Q: The target is a carboxymuconolactone decarboxylase-like domain-containing protein from Pseudomonadota: MTRLSLPDYDQLSTDQKRVYDDIAAGPRGSVRGPLAIWLNRPELADAAQNLGRYCRYDCSLPKKLRELAILTTARLWDAEFEWAAHVDHARDAGLSEDIIHALRNDQEVPLTTDAETVVYSVTQTLNTTRALPDDLYKQALDILGRDQLVDLIGLLGYYALISMTIKAFDIDPNELKTPKE

The starting antibody Fv, with heavy (HC) and light (LC) chains each numbered sequentially, is: VH: DVQLQESGPSLVKPSQTLSLTCSVTGDSILRNPWSWIRKFPGNRLEYMGFVRISGKAFYNPSLKSRISITRDTSKNQYYLDLNSVTTEDTATYYCANRYLKYWGQGTLVTVSA VL: DIVLTQSPATLSVTPGNSVSLSCRASQSIGRALHWYQQKSHESPRLLIKYATESLSGIPSRFSGSGSGTDFTLSINSVETEDFGMYFCQQANDRPITFGGGTKLEIK

Computed backbone of the complex, before any changes:
């Protein structure tokens, strides 16, 4: 059960409606989960949703690698809402079922490319030990390049914010089963 | 190089709690999910459960509410508690990572009056 | 729970000959099948992960094959150091389960 709720649309303030409508008109199409929590503070919601829009839809990291990073983060944080929201996106982006299954079941992940290996390793390392060793940094820069590496870090920061929001407010993955209207 | 070492009693009386410690060296306990496995007389292996990187534990349903797996990140150790043991819990107990690549040496625990 | 049935229970072989060990799953587990060797007084040793992937340092005479429900561990030209227990293990569903084992012994 989610610890904090957003009022029905008709009961939202003018600023809340403005940000709600901006999110709903954008590529996300709906306001659910962490976005709904953030709308209790419309300035926060506006800033965070714009960062998220860039990270999900417009950054230089290929979509498959974005989804690998997102699903890995979801497992590291035990953020079930985040997993449920992204597992099908990962499939559609071409992330292998073997990788998805291994992530879900806490098994060794059968990564197949250098880019997957680097994205997974950077995600894992920053979320567990909070530092990026020199050899992993050089490998990540070599494989991804400057633009994708900077965007990867931005995406990891955004999904840490998502994960913290999910955990702090006990956001229920069953909200994804509610009709998007 | 990751090394695991089990410690605890070799003999436990029926109805008591079996408590084991796994000490991990060569890596931080935060970097892996960690498991307990046991091998019964007659060579049957049973996966008992694990603790995730997040700290959440998952248990084999066959052990129901008798099992607890916890960890202490400051000591780089994790633990098995198995309540209400019977002679059928006599086994060699292993700690291992979740992927079962790194194993401890195993410790025989006998449950006997 | 997913049941893994290993056959035969005991396999007697003369060193130098080749053998195959079978593991059958009660339902499809894709490639999520791992093979272990356990010698007397030792901990299990992971040989093959994901049905076919040999770990570093595993002799090339060991190989794995199969997917779905039927899996095989092959040992070409068995050596005396290979005798012991072999277990398959599935990682598709929780809980993780093991097969009953095959004892490889000298003929």
């Amino acid at each position: 059960m989610t610890r904090l709720s957003l009022p029905d649309y008709d009961q939202l303030s003018t600023d809340q409606k403005r940000v709600y409508d901006d999110i709903a008109a954008g590529p996300r199409g709906s306001v659910r989960g962490p976005l709904a929590i953030w709308l209790n503070r419309p300035e926060l919601a506006d800033a965070a949703q714009n960062l998220g829009r860039y990270c999900r839809y417009d950054c230089s990291l290929p979509k498959k690698l974005r989804e690998l990073a997102i699903l890995t983060t979801a497992r590291l944080w035990d953020a079930e809402f985040e997993w449920a929201a992204h597992v099908d996106h990962a499939r559609d982006a071409g992330l292998s079922e073997d990788i998805i299954h291994a992530l879900r079941n806490d098994q060794e992940v059968p990564l197949t490319t250098d880019a997957e290996t680097v994205v997974y390793s950077v995600t894992q390392t920053l979320n567990t030990t909070r530092a990026l060793p020199d050899d992993l940094y050089k490998q990540a820069l070599d494989i991804l390049g400057r633009d994708q590496l900077v965007d990867l870090i931005g995406l990891l920061g955004y999904y840490a914010l998502i994960s913290m929001t999910i955990k702090a407010f006990d956001i229920d993955p069953n909200e994804l089963k509610t009709p998007k209207e | 190089d990751v090394q695991l070492q089990e410690s605890g009693p070799s003999l436990v009386k029926p109805s008591q709690t079996l408590s084991l410690t796994c000490s991990v060296t060569g890596d931080s306990i935060l970097r892996n999910p960690w498991s307990w496995i046991r091998k019964f007389p007659g060579n049957r292996l049973e996966y008992m459960g694990f603790v995730r990187i997040s700290g959440k534990a998952f248990y084999n349903p066959s052990l129901k509410s008798r099992i607890s797996i916890t960890r202490d990140t400051s000591k780089n150790q994790y633990y098995l508690d198995l309540n209400s043991v019977t002679t059928e819990d006599t086994a060699t107990y292993y700690c291992a990572n979740r992927y079962l690549k790194y194993w401890g040496q195993g410790t025989l625990v006998t449950v006997s009056a | 729970d997913i049941v893994l049935t290993q056959s035969p229970a005991t396999l007697s072989v003369t060193p130098g000959n080749s053998v195959s060990l079978s593991c059958r799953a009660s339902q499809s587990i894709g490639r999520a099948l791992h093979w272990y060797q356990q010698k007397s007084h030792e901990s299990p040793r992971l040989l093959i992960k994901y049905a076919t992937e040999s770990l570093s340092g595993i002799p090339s005479r060991f190989s794995g094959s199969g997917s779905g429900t039927d899996f095989t561990l092959s040992i070409n030209s068995v050596e005396t150091e290979d005798f012991g227990m072999y277990f398959c293990q599935q990682a598709n569903d929780r809980p993780i389960t093991f097969g009953g084992g095959t004892k490889l012994e000298i003929k």

A: All structures and outcomes here are a model's predictions, plausible but unconfirmed by measurement.

Q: The first candidate combines HC Y99F, LC R31Q and LC Y50P. HC Y99 rests against target D106, Q107 and E108, LC R31 pairs with target D98, and LC Y50 touches target P110 and hydrogen-bonds to the E108 backbone. Does binding go down from the starting design, our reference?

A: Yes, predicted binding goes down. No reliable pose emerges, and the three effects cannot be separated.

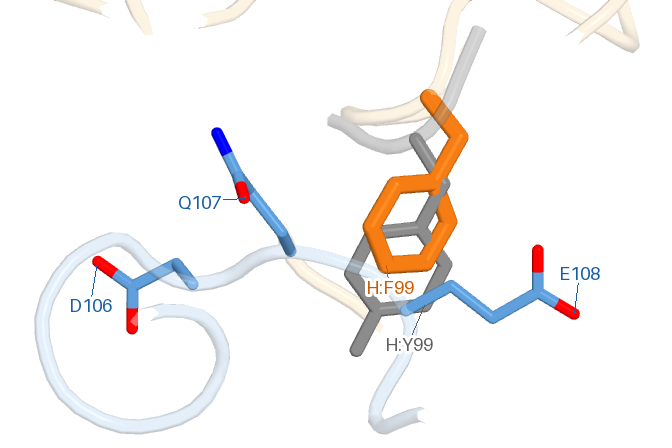
HC Y99F is shown with target D106, Q107 and E108, the old side chain gray, the new orange and the target's residues blue. These views use one predicted model apiece and draw its polar contacts as dashes; a bond that most other predictions lack is treated as absent in the text.

Q: Is LC Y50L alone, replacing the tyrosine that meets target E108 and P110, bad news for binding?

A: Yes, modelled binding suffers, and the pose is uncertain. Leucine lacks the hydroxyl and flat ring that probably suit the backbone and proline there.

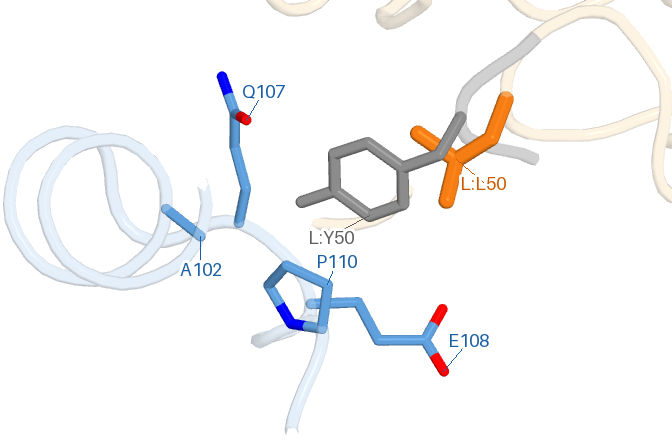
LC Y50L is shown with target A102, Q107, E108 and P110.

Q: HC L30 grazes target T128, and the LC N92 backbone hydrogen-bonds to target H101. HC R52 forms salt bridges with target D78 and D106 and bonds to the R75 backbone, near that residue's positive charge. Would HC L30D, HC R52D and LC N92S together change binding?

A: Yes, it is predicted to weaken. The antibody cannot be placed reliably. An aspartate facing two target aspartates is a plausible cause, though it is not isolated.

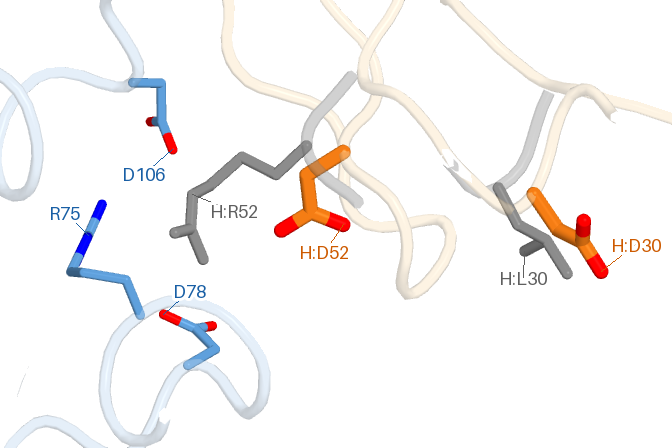
HC R52D and HC L30D are overlaid on the reference pose with target R75, D78 and D106.

Q: Does binding drop with just HC R52H, replacing that partner of target D78 and D106?

A: Yes, computed binding drops, with no dependable pose. Histidine is shorter and mostly neutral, so it probably cannot bridge both carboxylates.

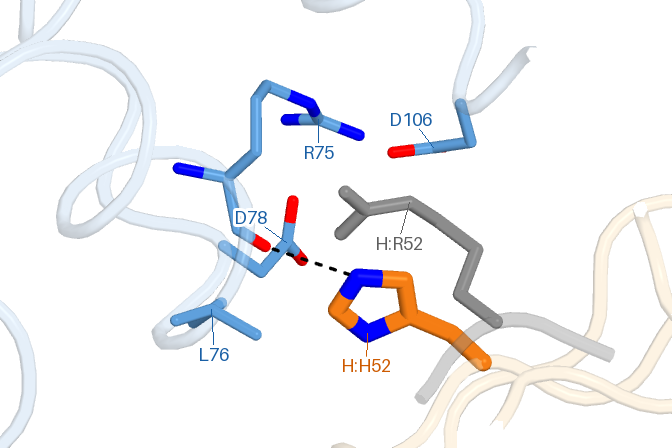
HC R52H is shown with target R75, L76, D78 and D106.

Q: LC N92 meets target H101 through its backbone. Is LC N92Y bad news?

A: No, good news: predicted binding rises, and this becomes the reference. The tyrosine lies against target H101 while its backbone bonds to target N105. Its broad ring likely covers the histidine better.

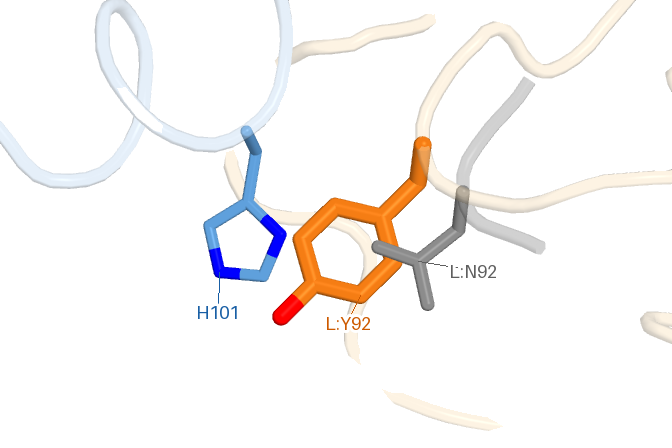
LC N92Y is shown with target H101.

Q: LC G30 has no consistent target contact. Would LC G30R bind any differently from the reference?

A: Yes, more strongly in the model, so it is carried forward. The arginine forms a salt bridge with target D98, apparently reaching an acidic patch that glycine cannot.

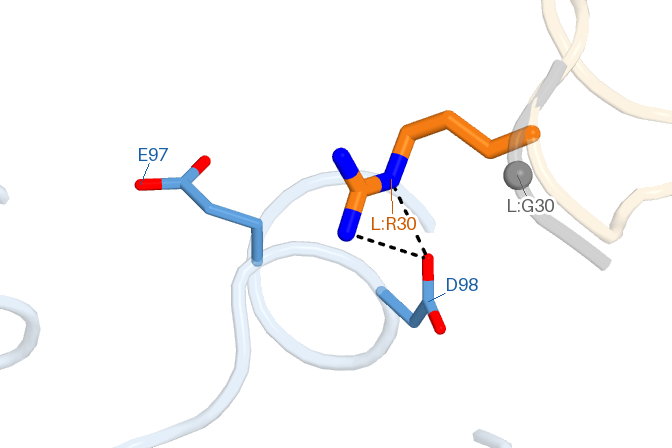
LC G30R is shown with target E97 and D98.

Q: HC L30 brushes target T128, HC Y99 lies against target Q107 and E108, and HC K101 pairs with E108. Does binding fall with HC L30I, HC Y99N and HC K101D?

A: Yes, it is expected to fall. The isoleucine still brushes T128, and the asparagine bonds to the E108 backbone but leaves Q107. The aspartate puts a negative charge beside E108, which may contribute through repulsion.

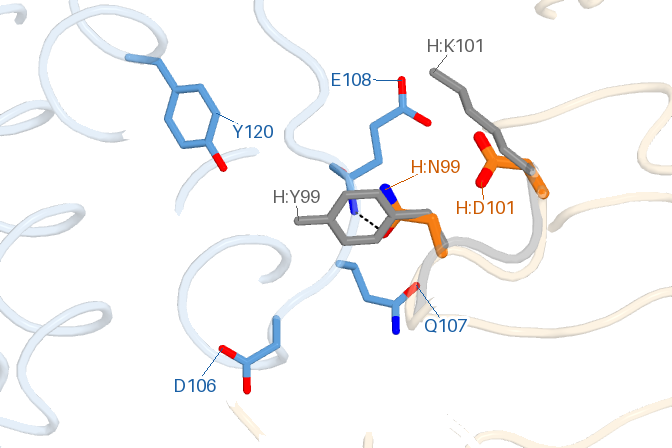
HC Y99N and HC K101D are shown with target D106, Q107, E108 and Y120.

Q: Is HC Y99N by itself, replacing the ring against target Q107 and E108, bad news?

A: Yes, predicted binding suffers. Asparagine hydrogen-bonds to E108 but loses Q107, suggesting that the ring's coverage is worth more than the added bond.

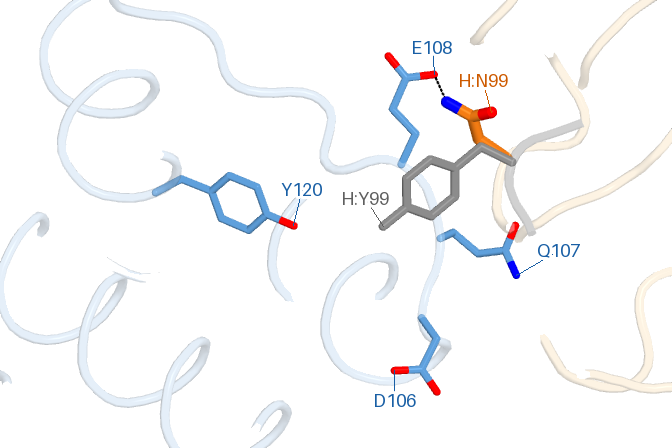
HC Y99N is shown with target D106, Q107, E108 and Y120.

Q: HC R31 contacts target T129, LC R94 pairs with target D106 near positively charged R75, and LC I96 skims target Q107. Would HC R31A, LC R94K and LC I96N alter binding?

A: Yes, computed binding strengthens, and all three join the reference. The alanine only grazes target T128 and T129. The lysine keeps the D106 bridge, touches target N105 and no longer crowds R75. The asparagine hydrogen-bonds to Q107, as does HC R98, although HC R52 and HC R98 each lose a bond to the target backbone. Less repulsion and better polar pairing may explain the gain, but no single mutation can be credited.

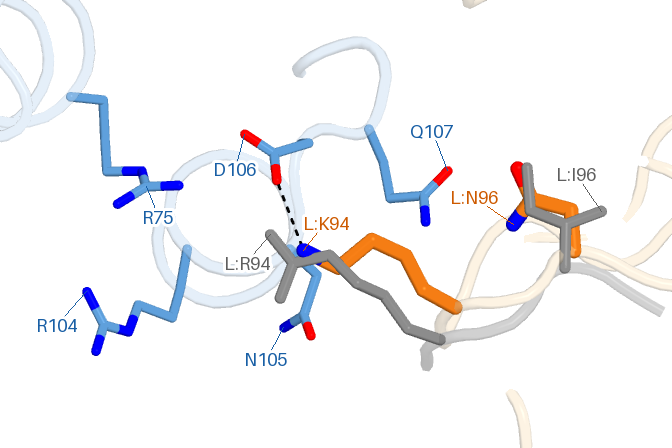
LC R94K and LC I96N are shown with target R75, R104, N105, D106 and Q107.

Q: LC A32 lacks a stable contact, HC L30 grazes target T128, and HC Y99 covers target Q107 and E108. Does binding go down with HC L30I, HC Y99N and LC A32F?

A: Yes, it goes down in the model. The phenylalanine meets target D98, H101 and A102, the isoleucine still grazes T128, and the asparagine keeps both neighbours and bonds to the E108 backbone. However, HC R98 loses its Q107 bond, a possible cost.

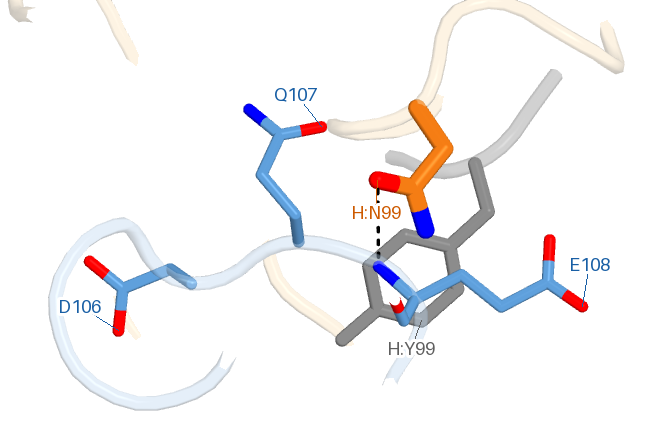
HC Y99N is shown with target D106, Q107 and E108.

Q: On this reference, is HC Y99N alone, at the same Q107 and E108 contact, bad news?

A: Yes, predicted binding suffers again. Asparagine bonds to the E108 backbone, while both it and HC R98 lose hold of Q107. The larger aromatic side chain seems to fit this loop better.

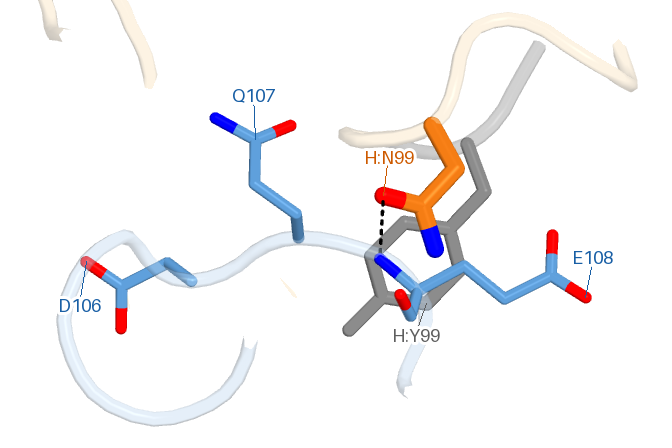
HC Y99N is shown with target D106, Q107 and E108.

Q: HC F50 sits against target D106. Would HC F50W bind any differently?

A: Yes, more weakly by prediction. Tryptophan hydrogen-bonds to D106, but LC K94 loses its salt bridge there and HC R98 its bond to target Q107. Despite new backbone bonds nearby, the bigger ring probably disturbs its neighbours.

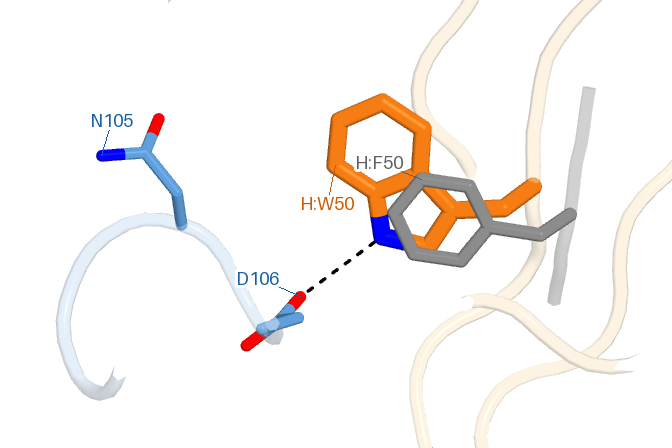
HC F50W is shown with target N105 and D106.

Q: HC L30 only just reaches target T128. Does binding decline with HC L30I alone?

A: No, computed binding stays about level, and the reference is unchanged. Isoleucine makes the same faint contact, as seems reasonable for a similar side chain at the rim.

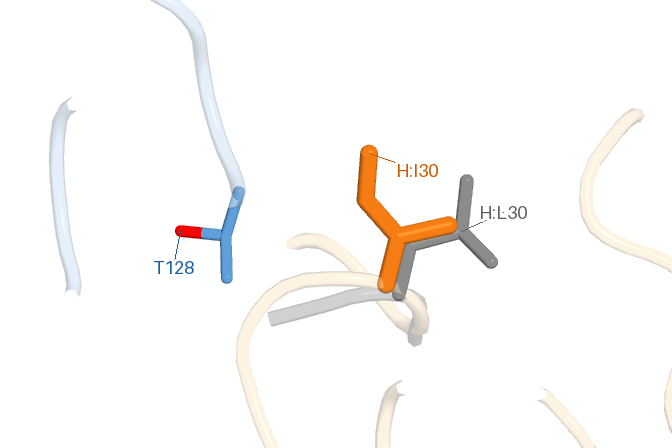
HC L30I is shown with target T128.

Q: HC I29 and LC A32 have no lasting contacts, while HC Y99 covers target Q107 and E108. Is combining HC I29V, HC Y99N and LC A32F bad news?

A: Yes, modelled binding suffers. Valine gains no contact, phenylalanine meets target D98, H101 and A102, and asparagine trades Q107 for an E108 backbone bond. The added ring apparently cannot offset losing the tyrosine.

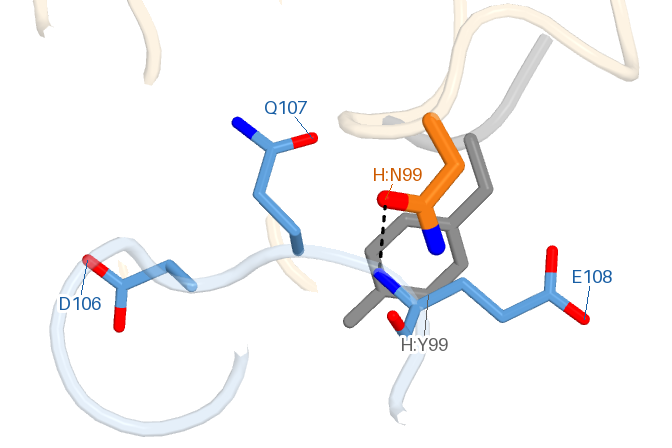
HC Y99N is shown with target D106, Q107 and E108.

Q: HC L30 skims target T128, LC Y92 lies against target H101, and LC N96 bonds to target Q107. Would HC L30A, LC Y92D and LC N96S change binding?

A: Yes, it is predicted to weaken. Alanine and serine make no steady contacts, aspartate leaves H101 for a backbone bond to target N105, and LC R30 loses its bridge to target D98. The shorter side chains may lack the reach, though their separate effects are unknown.

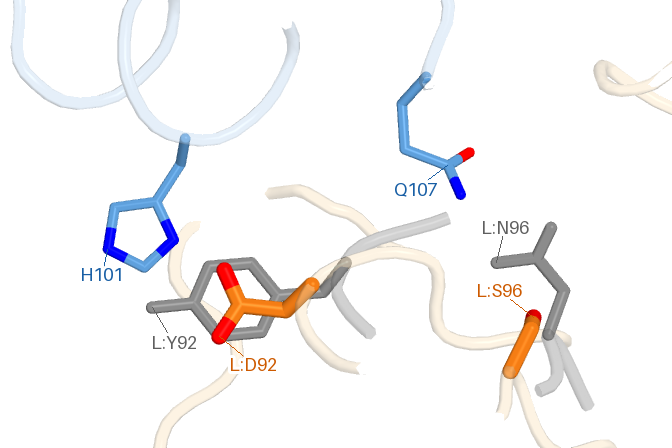
LC Y92D and LC N96S are shown with target H101 and Q107.

Q: Does binding go down with HC F50R, replacing the ring against target D106?

A: Yes, predicted binding falls sharply. Arginine forms a salt bridge with D106 and bonds to the target N105 backbone, but LC K94 loses its own bridge and HC R98 its bond to target Q107. A complementary charge seems to disrupt an already satisfied site.

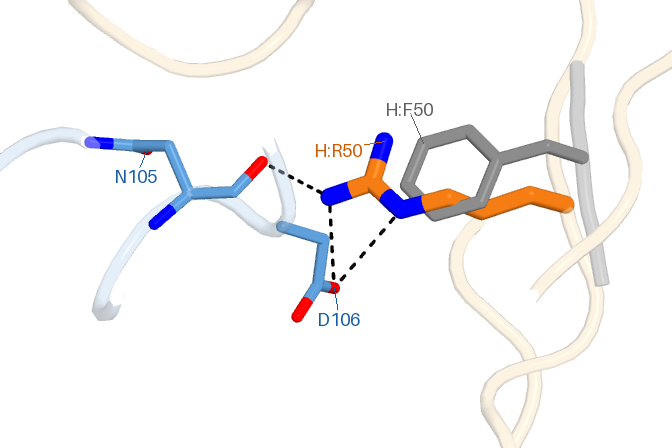
HC F50R is shown with target N105 and D106.

Q: Is HC F50M, at that same D106 contact, bad news?

A: Yes, computed binding suffers badly. Methionine still touches D106, but HC R98 loses its bonds to the D106 backbone and Q107. All three replacements cost that Q107 bond, so phenylalanine may help position HC R98, though the contacts do not fully explain the size of the losses.

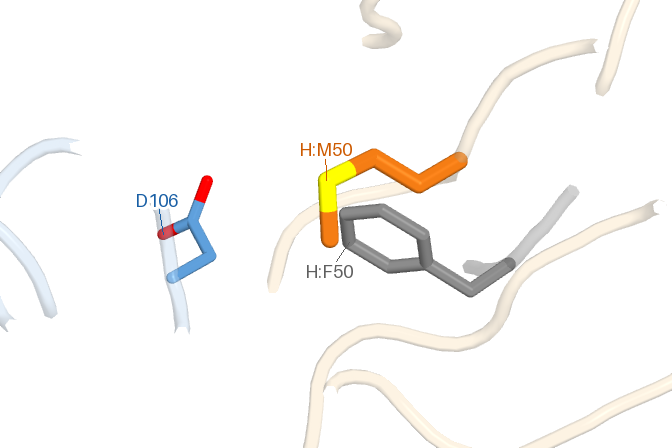
HC F50M is shown with target D106.

Q: Which design is best overall?

A: The one carrying HC R31A, LC G30R, LC N92Y, LC R94K and LC I96N. Its interface is confidently modelled, and its predicted binding is far better than the starting design's: VH: DVQLQESGPSLVKPSQTLSLTCSVTGDSILANPWSWIRKFPGNRLEYMGFVRISGKAFYNPSLKSRISITRDTSKNQYYLDLNSVTTEDTATYYCANRYLKYWGQGTLVTVSA VL: DIVLTQSPATLSVTPGNSVSLSCRASQSIRRALHWYQQKSHESPRLLIKYATESLSGIPSRFSGSGSGTDFTLSINSVETEDFGMYFCQQAYDKPNTFGGGTKLEIK

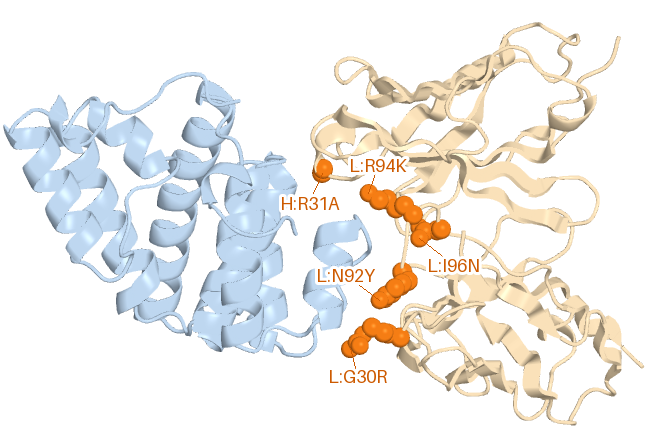
The final complex has the target in pale blue, the binder in pale orange and the mutated side chains as orange spheres.

Q: What does this target want from a binder?

A: The predictions favor positive side chains facing its acids: HC R52 at target D78 and D106, LC K94 at D106, LC R30 and LC R31 at D98, and LC K49 at E108. They favor aromatic rings alongside: HC F50 against target D106, HC Y99 over Q107 and E108, LC Y50 on P110 and LC Y92 on H101. Polar LC N96 and HC R98 supply hydrogen bonds to target Q107.

They disfavor replacing those rings, especially HC F50, even when a new hydrogen bond or salt bridge appears. Less certainly, since the evidence comes from combined mutations, they disfavor shortening LC N96 or placing acidic side chains opposite the target's own.